The binder covers a surface of the putative septation protein SpoVG that is made of strands, their connecting loops and the beginning of a helix. Aliphatic and aromatic side chains lie there among exposed backbone groups and charged residues.

The target sequence is: MKITNVRINQLEGQGKVRALASVVFDGVLTVTDLRVVEGSKGLFVSMPSRRNKDGQFRDIVYPCTAEMRQAIQQAVLGAYDALSRSEVSAREEDQAEPGEAAAAVERELAGVGAGAASGG

The starting design, a helical minibinder of 94 residues, is: MSRRLRKLLSSVIEYSENQLDLIEAIEPKTKLDYKAIKLLKKLIKAFEAAKTPEEFKNTIISAVRRAKGKFPTLYETFRIFEREVLQAIKEDSQ

Modelled complex:
Amino acid sequence: MKITNVRINQLEGQGKVRALASVVFDGVLTVTDLRVVEGSKGLFVSMPSRRNKDGQFRDIVYPCTAEMRQAIQQAVLGAYDALSRSEVSAREEDQAEPGEAAAAVERELAGVGAGAASGG
Amino acid sequence: MSRRLRKLLSSVIEYSENQLDLIEAIEPKTKLDYKAIKLLKKLIKAFEAAKTPEEFKNTIISAVRRAKGKFPTLYETFRIFEREVLQAIKEDSQ
Repeated sequence: MKITNVRINQLEGQGKVRALASVVFDGVLTVTDLRVVEGSKGLFVSMPSRRNKDGQFRDIVYPCTAEMRQAIQQAVLGAYDALSRSEVSAREEDQAEPGEAAAAVERELAGVGAGAASGG
Repeated sequence: MSRRLRKLLSSVIEYSENQLDLIEAIEPKTKLDYKAIKLLKKLIKAFEAAKTPEEFKNTIISAVRRAKGKFPTLYETFRIFEREVLQAIKEDSQ
């Protein structure tokens, strides 16, 4: 099973969730609502989760091998870093466009911040 | 320990630290969230102290047992790590 595409939607604000991500496997399966999270030792990726009846978050999609867990993290964080680097370059080479506050696409109501936490 | 086991150890520590960060950021916290925090802090210290394959094995088995029934996501992920640790120990003995 191969990761064939990653999409990053950066989030604005000061929350620990820096971005939402989507991952495509083998060109045929998309998993959405992965999160890029600022942890105490740097950025990491949390899996999609939902709250159960006891108030605990449970991953609804998760890797069944340590290798796949690492592959997902590397792909998503790599895409996030590349997007952040591109945005910095674009700002430095600004074509004199007045401040663009609409960089964010309309956000979904998928529990923003750590409240939508998932296991890695 | 072998390279494979050291990589698995590093991975389970990273996972445990990431889960701790996620749970610590949740508000409001439940009683089970505080128990998960306490468990993860203990497990991280135990994994960091593991020097031999047997110590690592015993620690991951304990992690699975302590998560069972209370922390479904931790349980499922620690079971995956447990399976891979046991397989790596078996293969290293060949």

All structures and outcomes described here are calculated, and none has been measured. The binder meets the target mainly through its first and fourth helices. Each trial mutates the working design, the best binder so far, and is compared with it.

Trial 1 makes L32K/D33Q/E76D, and computed binding goes up. In the second helix, Lys32 lies against target Gln56 as the leucine did, while Gln33 forms a hydrogen bond to the backbone of target Gly55, where the aspartate had no lasting contact. In the fourth helix, the shorter Asp76 preserves the salt bridge to target Arg58 and the contact with Tyr62. The pose also shifts, letting binder Thr73 bond to the backbone of target Phe57. No mutation can be credited alone, and all three enter the working design.

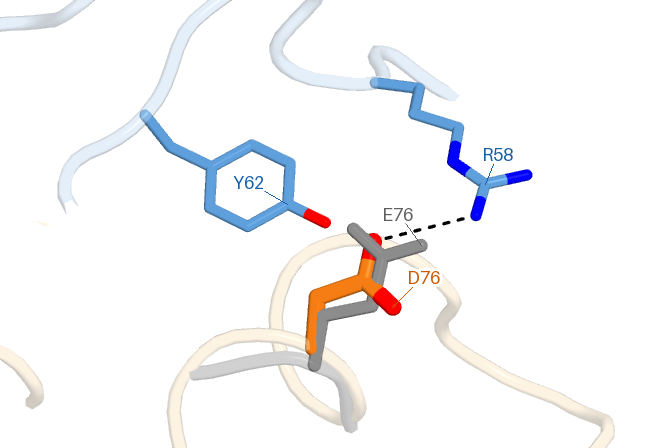
E76D beside target Arg58 and Tyr62, with the old side chain in gray, the new one in orange and target residues in blue. Here and below, any dashes link polar atoms that lie close in one sampled model; the description keeps to bonds found in a majority of the models.

Trial 2, Y15F/A25Y in the first helix, is predicted to improve binding. Phe15 rests on target Arg69 just as the tyrosine did, so the hydroxyl seems dispensable. Ala25 had no persistent partner, whereas Tyr25 reaches target Lys16 and Val37 and hydrogen-bonds to the backbone of Glu38. The pose moves again, and binder Lys32 pairs with target Asp54. The added reach of the tyrosine is a plausible source of the gain, and both mutations are kept.

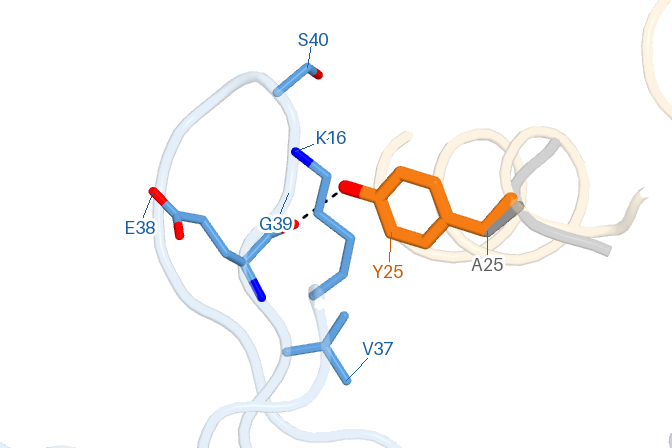
A25Y with target Lys16, Val37, Glu38, Gly39 and Ser40.

With D21L/L22D/E84D in trial 3, computed binding goes down steeply, and no reliable complex is obtained. Binder Asp21 had bonded to the side chain and backbone of target Ser40, which leucine cannot do. Leu22 had nestled against target Val37, Phe44 and Ser46, a largely nonpolar site where a carboxylate would probably be costly. Shortening Glu84 may also strain its bond to the backbone of target Ala66. Any of these could contribute.

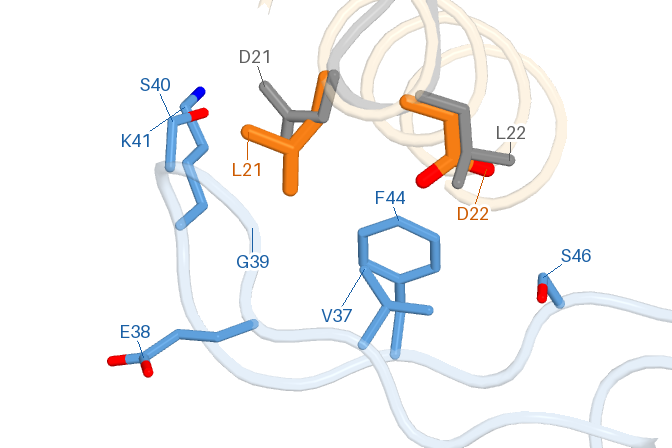
L22D and D21L laid onto the earlier pose, near target Val37, Ser40, Phe44 and Ser46.

The Y25A/D76R/T77I variant of trial 4 is expected to be a much weaker binder. Ala25 gives up the tyrosine's contacts. Arg76 finds the backbone of target Asp59, but puts a positive charge beside Arg58 where there had been a salt bridge. Ile77 touches target Tyr62 and Arg69, yet lacks the hydroxyl with which threonine bonded to Arg69. The new contacts apparently cannot make up for those lost.

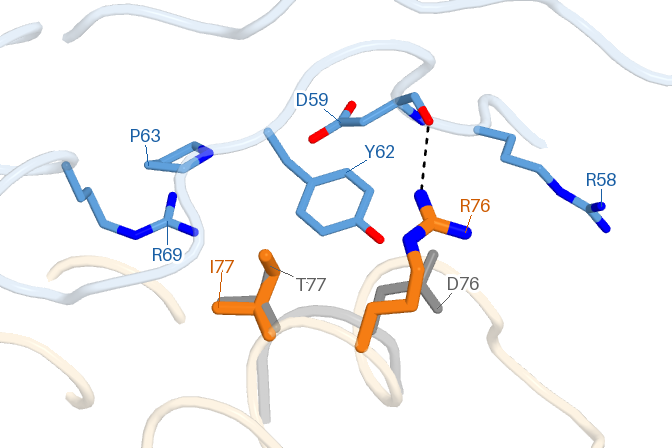
D76R and T77I with target Arg58, Asp59, Tyr62 and Arg69.

Trial 5 tests K42E, and the predicted effect is neutral. Neither side chain at this second-helix position holds a contact with the target, which probably explains why reversing the charge matters so little. The working design keeps Lys42.

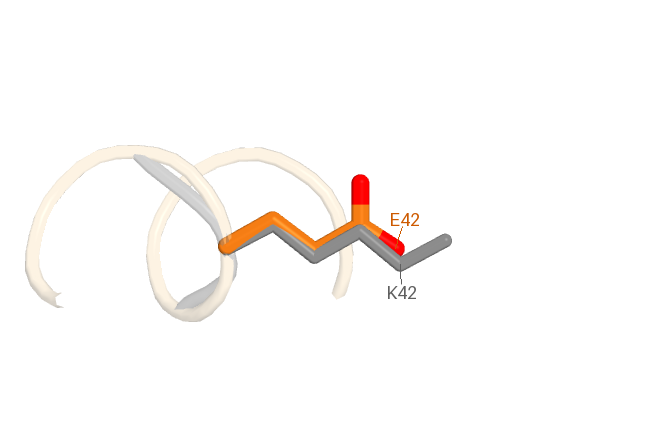
K42E, with the old binder laid onto the new pose and no target residue near enough to draw.

In trial 6, F15M is predicted to impair binding. The phenylalanine ring lay against target Arg69, which methionine only grazes. A flat aromatic face probably suits the arginine better than a flexible chain does. Binder residues 26 to 28 pick up contacts elsewhere, while Tyr25 loses its hydrogen bond.

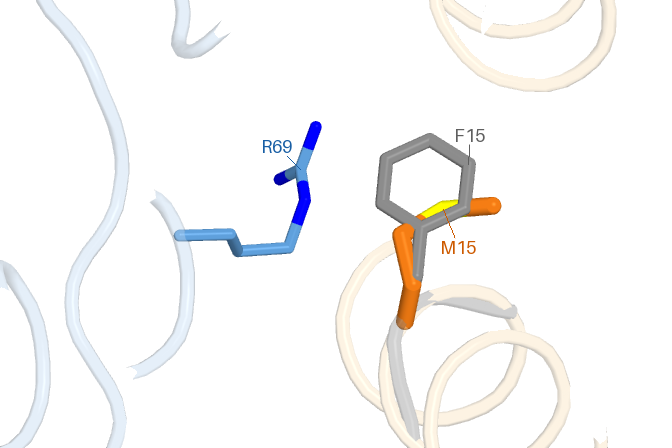
F15M beside target Arg69.

Trial 7 makes Y25A/D76E, and computed binding goes down. Glu76 retains the contacts with target Arg58 and Tyr62, but Ala25 merely brushes Lys16, and binder Thr73 lets go of the target Phe57 backbone. Losing the tyrosine is the likelier cause, though it is not isolated. The decline is milder than in trial 4, suggesting that D76R, T77I or both carried an additional cost there.

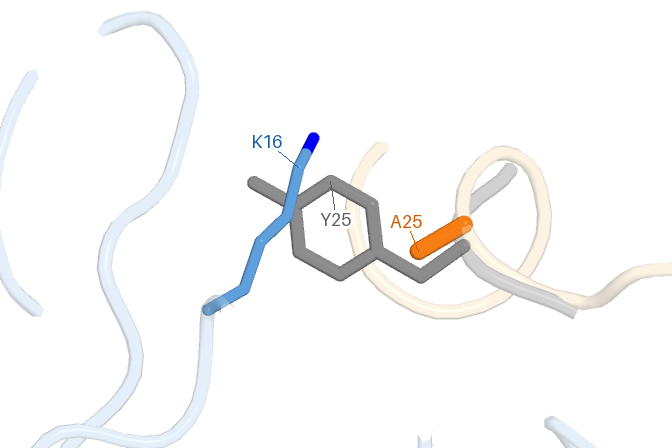
Y25A near target Lys16, with the old binder laid onto the new pose.

For N18Y/I26Y/T77L in trial 8, the predicted effect is strongly negative, and the binder has no dependable placement. Asn18 had fitted against target Phe44, where a tyrosine may be too large. Ile26, in a loop, had only skimmed target Phe57. Leu77 cannot reproduce the threonine's hydrogen bond to target Arg69. Crowding and the loss of that bond are both possible causes.

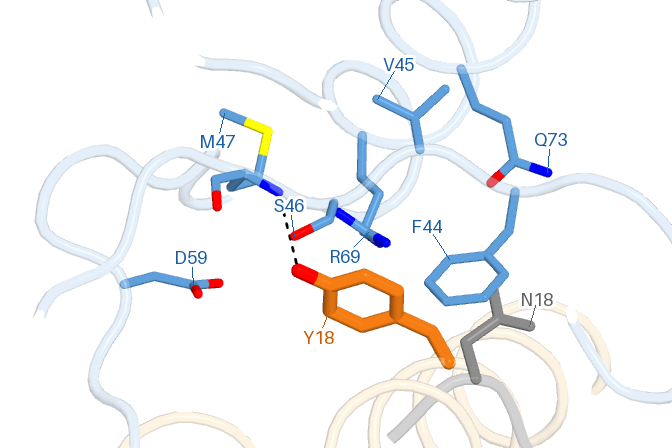
N18Y among target Phe44, Ser46, Arg69 and Gln73.

Trial 9, E17A/T30R/P72Q, leaves computed binding about the same. Ala17 forfeits the salt bridge to target Lys41, Arg30 comes near the like charge of target Arg51, and Gln72 takes over the proline's contact with Arg58. Binder Tyr25 also loses its hydrogen bond. Unless opposing effects cancel, neither that bond nor the salt bridge is essential. The mutations are not retained.

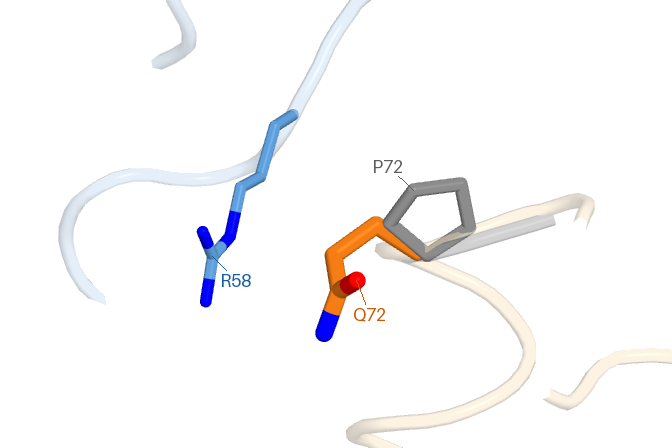
P72Q beside target Arg58.

N18D/L22N/D76L, in trial 10, is predicted to impair binding severely and yields no credible pose. Asp18 brings a charge to the position beside target Phe44, and Asn22 puts an amide where leucine covered Val37 and Phe44. Leu76 cannot pair with target Arg58. Each change looks chemically mismatched, but their shares cannot be separated.

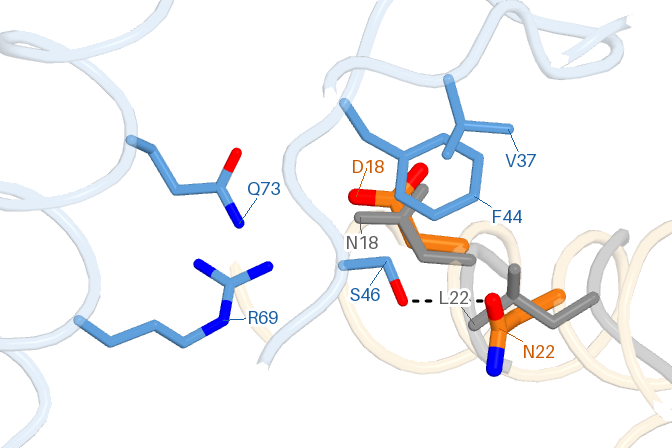
L22N and N18D with target Val37, Phe44, Ser46, Arg69 and Gln73.

In trial 11, L22H/E84K sends computed binding far down, with no trustworthy arrangement of the chains. Histidine presents a polar ring to the site around target Val37 and Phe44. Lysine replaces a carboxylate that bonded to the backbone of target Ala66. The first backbone amides of a helix generally favor a hydrogen-bond acceptor, a role lysine cannot fill.

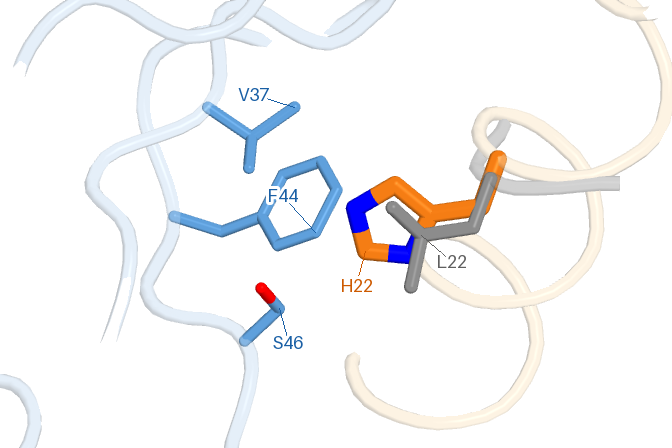
L22H laid onto the earlier pose, near target Val37, Phe44 and Ser46.

Trial 12 makes L22F alone, and the variant is expected to be a far weaker binder. Phe22 touches target Phe57 in place of Val37, Phe44 and Ser46, and binder Tyr25 loses its hydrogen bond. Since both residues are hydrophobic, the site appears to select for shape as well, accommodating the branched leucine better than a broad ring.

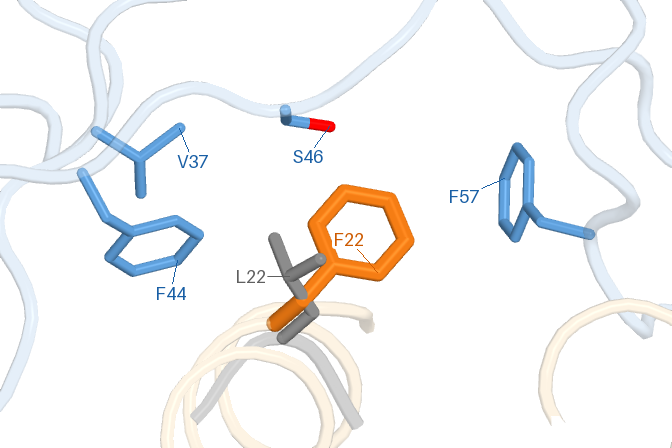
L22F with target Val37, Phe44, Ser46 and Phe57.

The predicted effect of E14D/P72E in trial 13 is negligible. The shorter Asp14 loses the hydrogen bond to target Gln73, while Glu72 gains a salt bridge to Arg58 and a hydrogen bond to Asn52. These changes may offset each other, or both may be minor. The working design is unchanged.

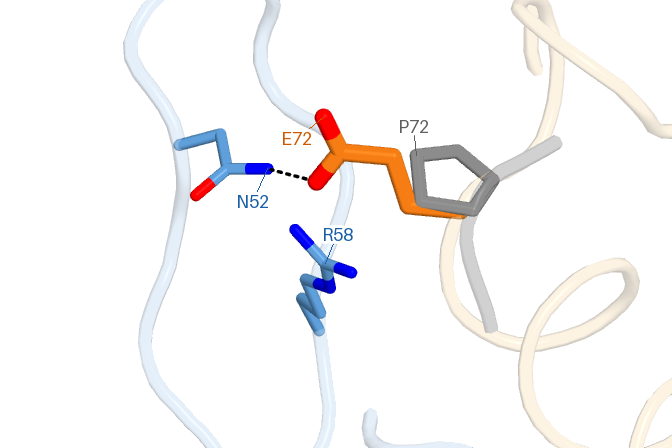
P72E with target Asn52 and Arg58.

Trial 14 combines L22F/F81Q, which is predicted to impair binding greatly and gives no convincing complex. Phe81 had only slight contact with target Ala66, though it may help the binder's own packing. Because L22F was very damaging by itself, little can be concluded about the glutamine.

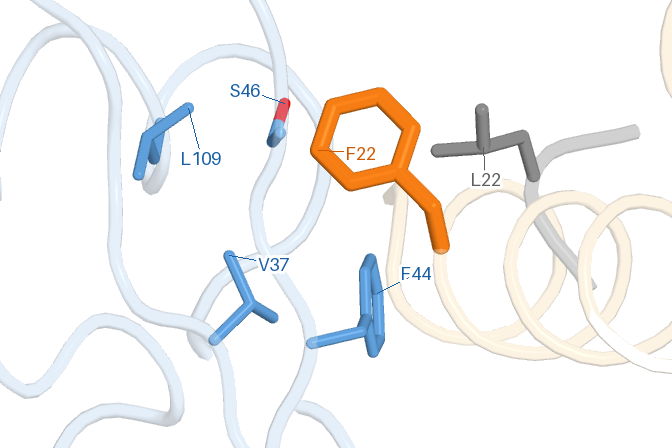
L22F with target Val37, Phe44, Ser46 and Leu109.

With E14N in trial 15, computed binding holds roughly steady. Asn14 scarcely reaches target Gln73, to which the glutamate was bonded. Binder Tyr25 loses some contacts as residues 26 to 28 gain others. Together with trial 13, this suggests that the bond to Gln73 contributes little, and the mutation is set aside.

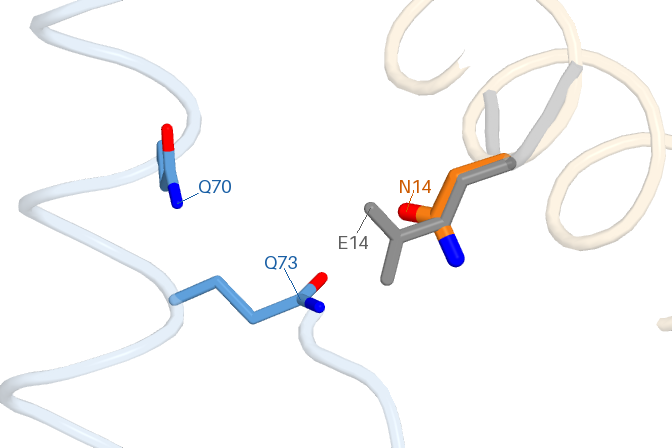
E14N near target Gln70 and Gln73.

Trial 16 makes I80N in the fourth helix, and the predicted effect is positive. Ile80 lay against target Tyr62 and Cys64, whereas Asn80 touches only Cys64. The contacts do not explain the gain, although a small polar side chain may sit more comfortably beside this loop. The mutation joins the working design.

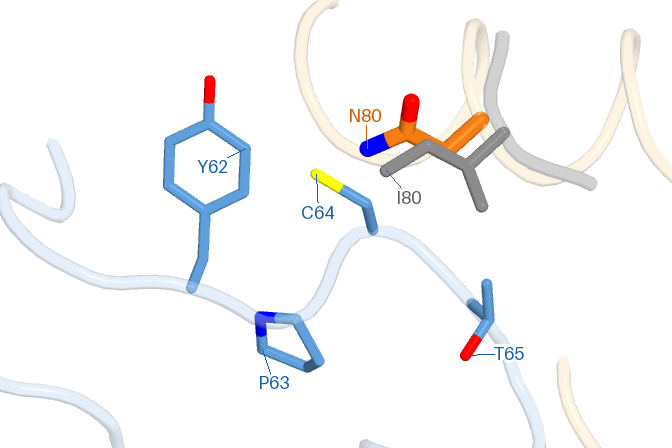
I80N with target Tyr62, Pro63, Cys64 and Thr65.

In trial 17, E14K/F81K/E84W makes computed binding fall sharply, leaving the pose uncertain. Position 14 has tolerated other substitutions, though none with a positive charge. Lys81 introduces a charge near target Ala66, and the bulky Trp84 removes the carboxylate that bonded to its backbone. The loss cannot be assigned to any one of them.

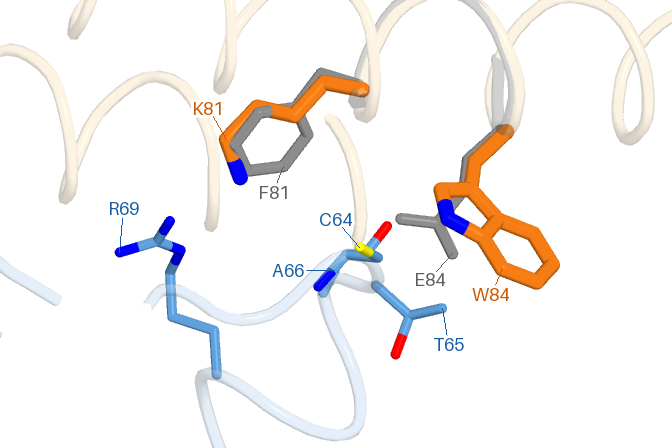
E84W and F81K laid onto the earlier pose, near target Cys64, Thr65, Ala66 and Arg69.

The best design is that of trial 16, carrying Y15F/A25Y/L32K/D33Q/E76D/I80N. Its sequence is: MSRRLRKLLSSVIEFSENQLDLIEYIEPKTKKQYKAIKLLKKLIKAFEAAKTPEEFKNTIISAVRRAKGKFPTLYDTFRNFEREVLQAIKEDSQ

It is expected to be a much stronger binder than the starting design, and its interface is modelled with confidence. The model also brings the target's C-terminal tail against binder Gln19, Leu22, Ile26 and Thr73, contacts that deserve caution because the tail is rich in glycine and alanine and may be mobile.

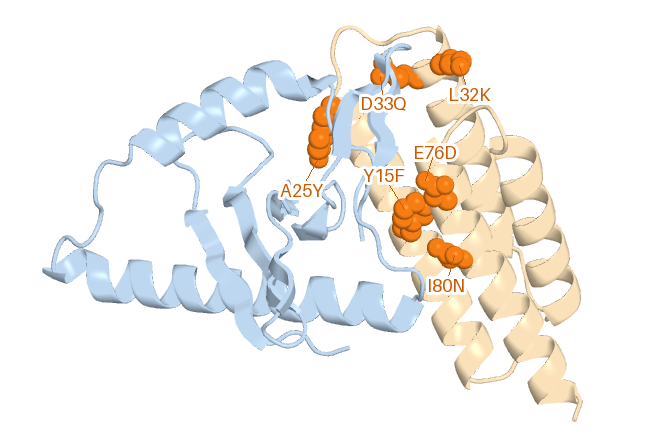
The final complex, with the target in pale blue, the binder in pale orange and the side chains that differ from the start as orange spheres.

The predictions favor a binder that places leucine at position 22 against target Val37, Phe44 and Ser46, and an aromatic ring at 15 against Arg69. They also favor the small, polar Asn80 beside target Cys64. Each of these preferences is supported by a single mutation. Evidence from combined mutations points to tyrosine at 25 near target Lys16 and Glu38, and to an acidic residue at 76 for Arg58. More tentatively, it supports keeping the compact Asn18 by target Phe44, and the hydrogen bonds from binder Asp21 to Ser40, Thr77 to Arg69 and Glu84 to the Ala66 backbone.

Binder positions 14, 17, 30, 42 and 72 appear more tolerant. The predictions argue most clearly against phenylalanine at 22 and methionine at 15. They also discourage polar residues at 22, trimming 25 to alanine, and a positive charge at 76 facing target Arg58.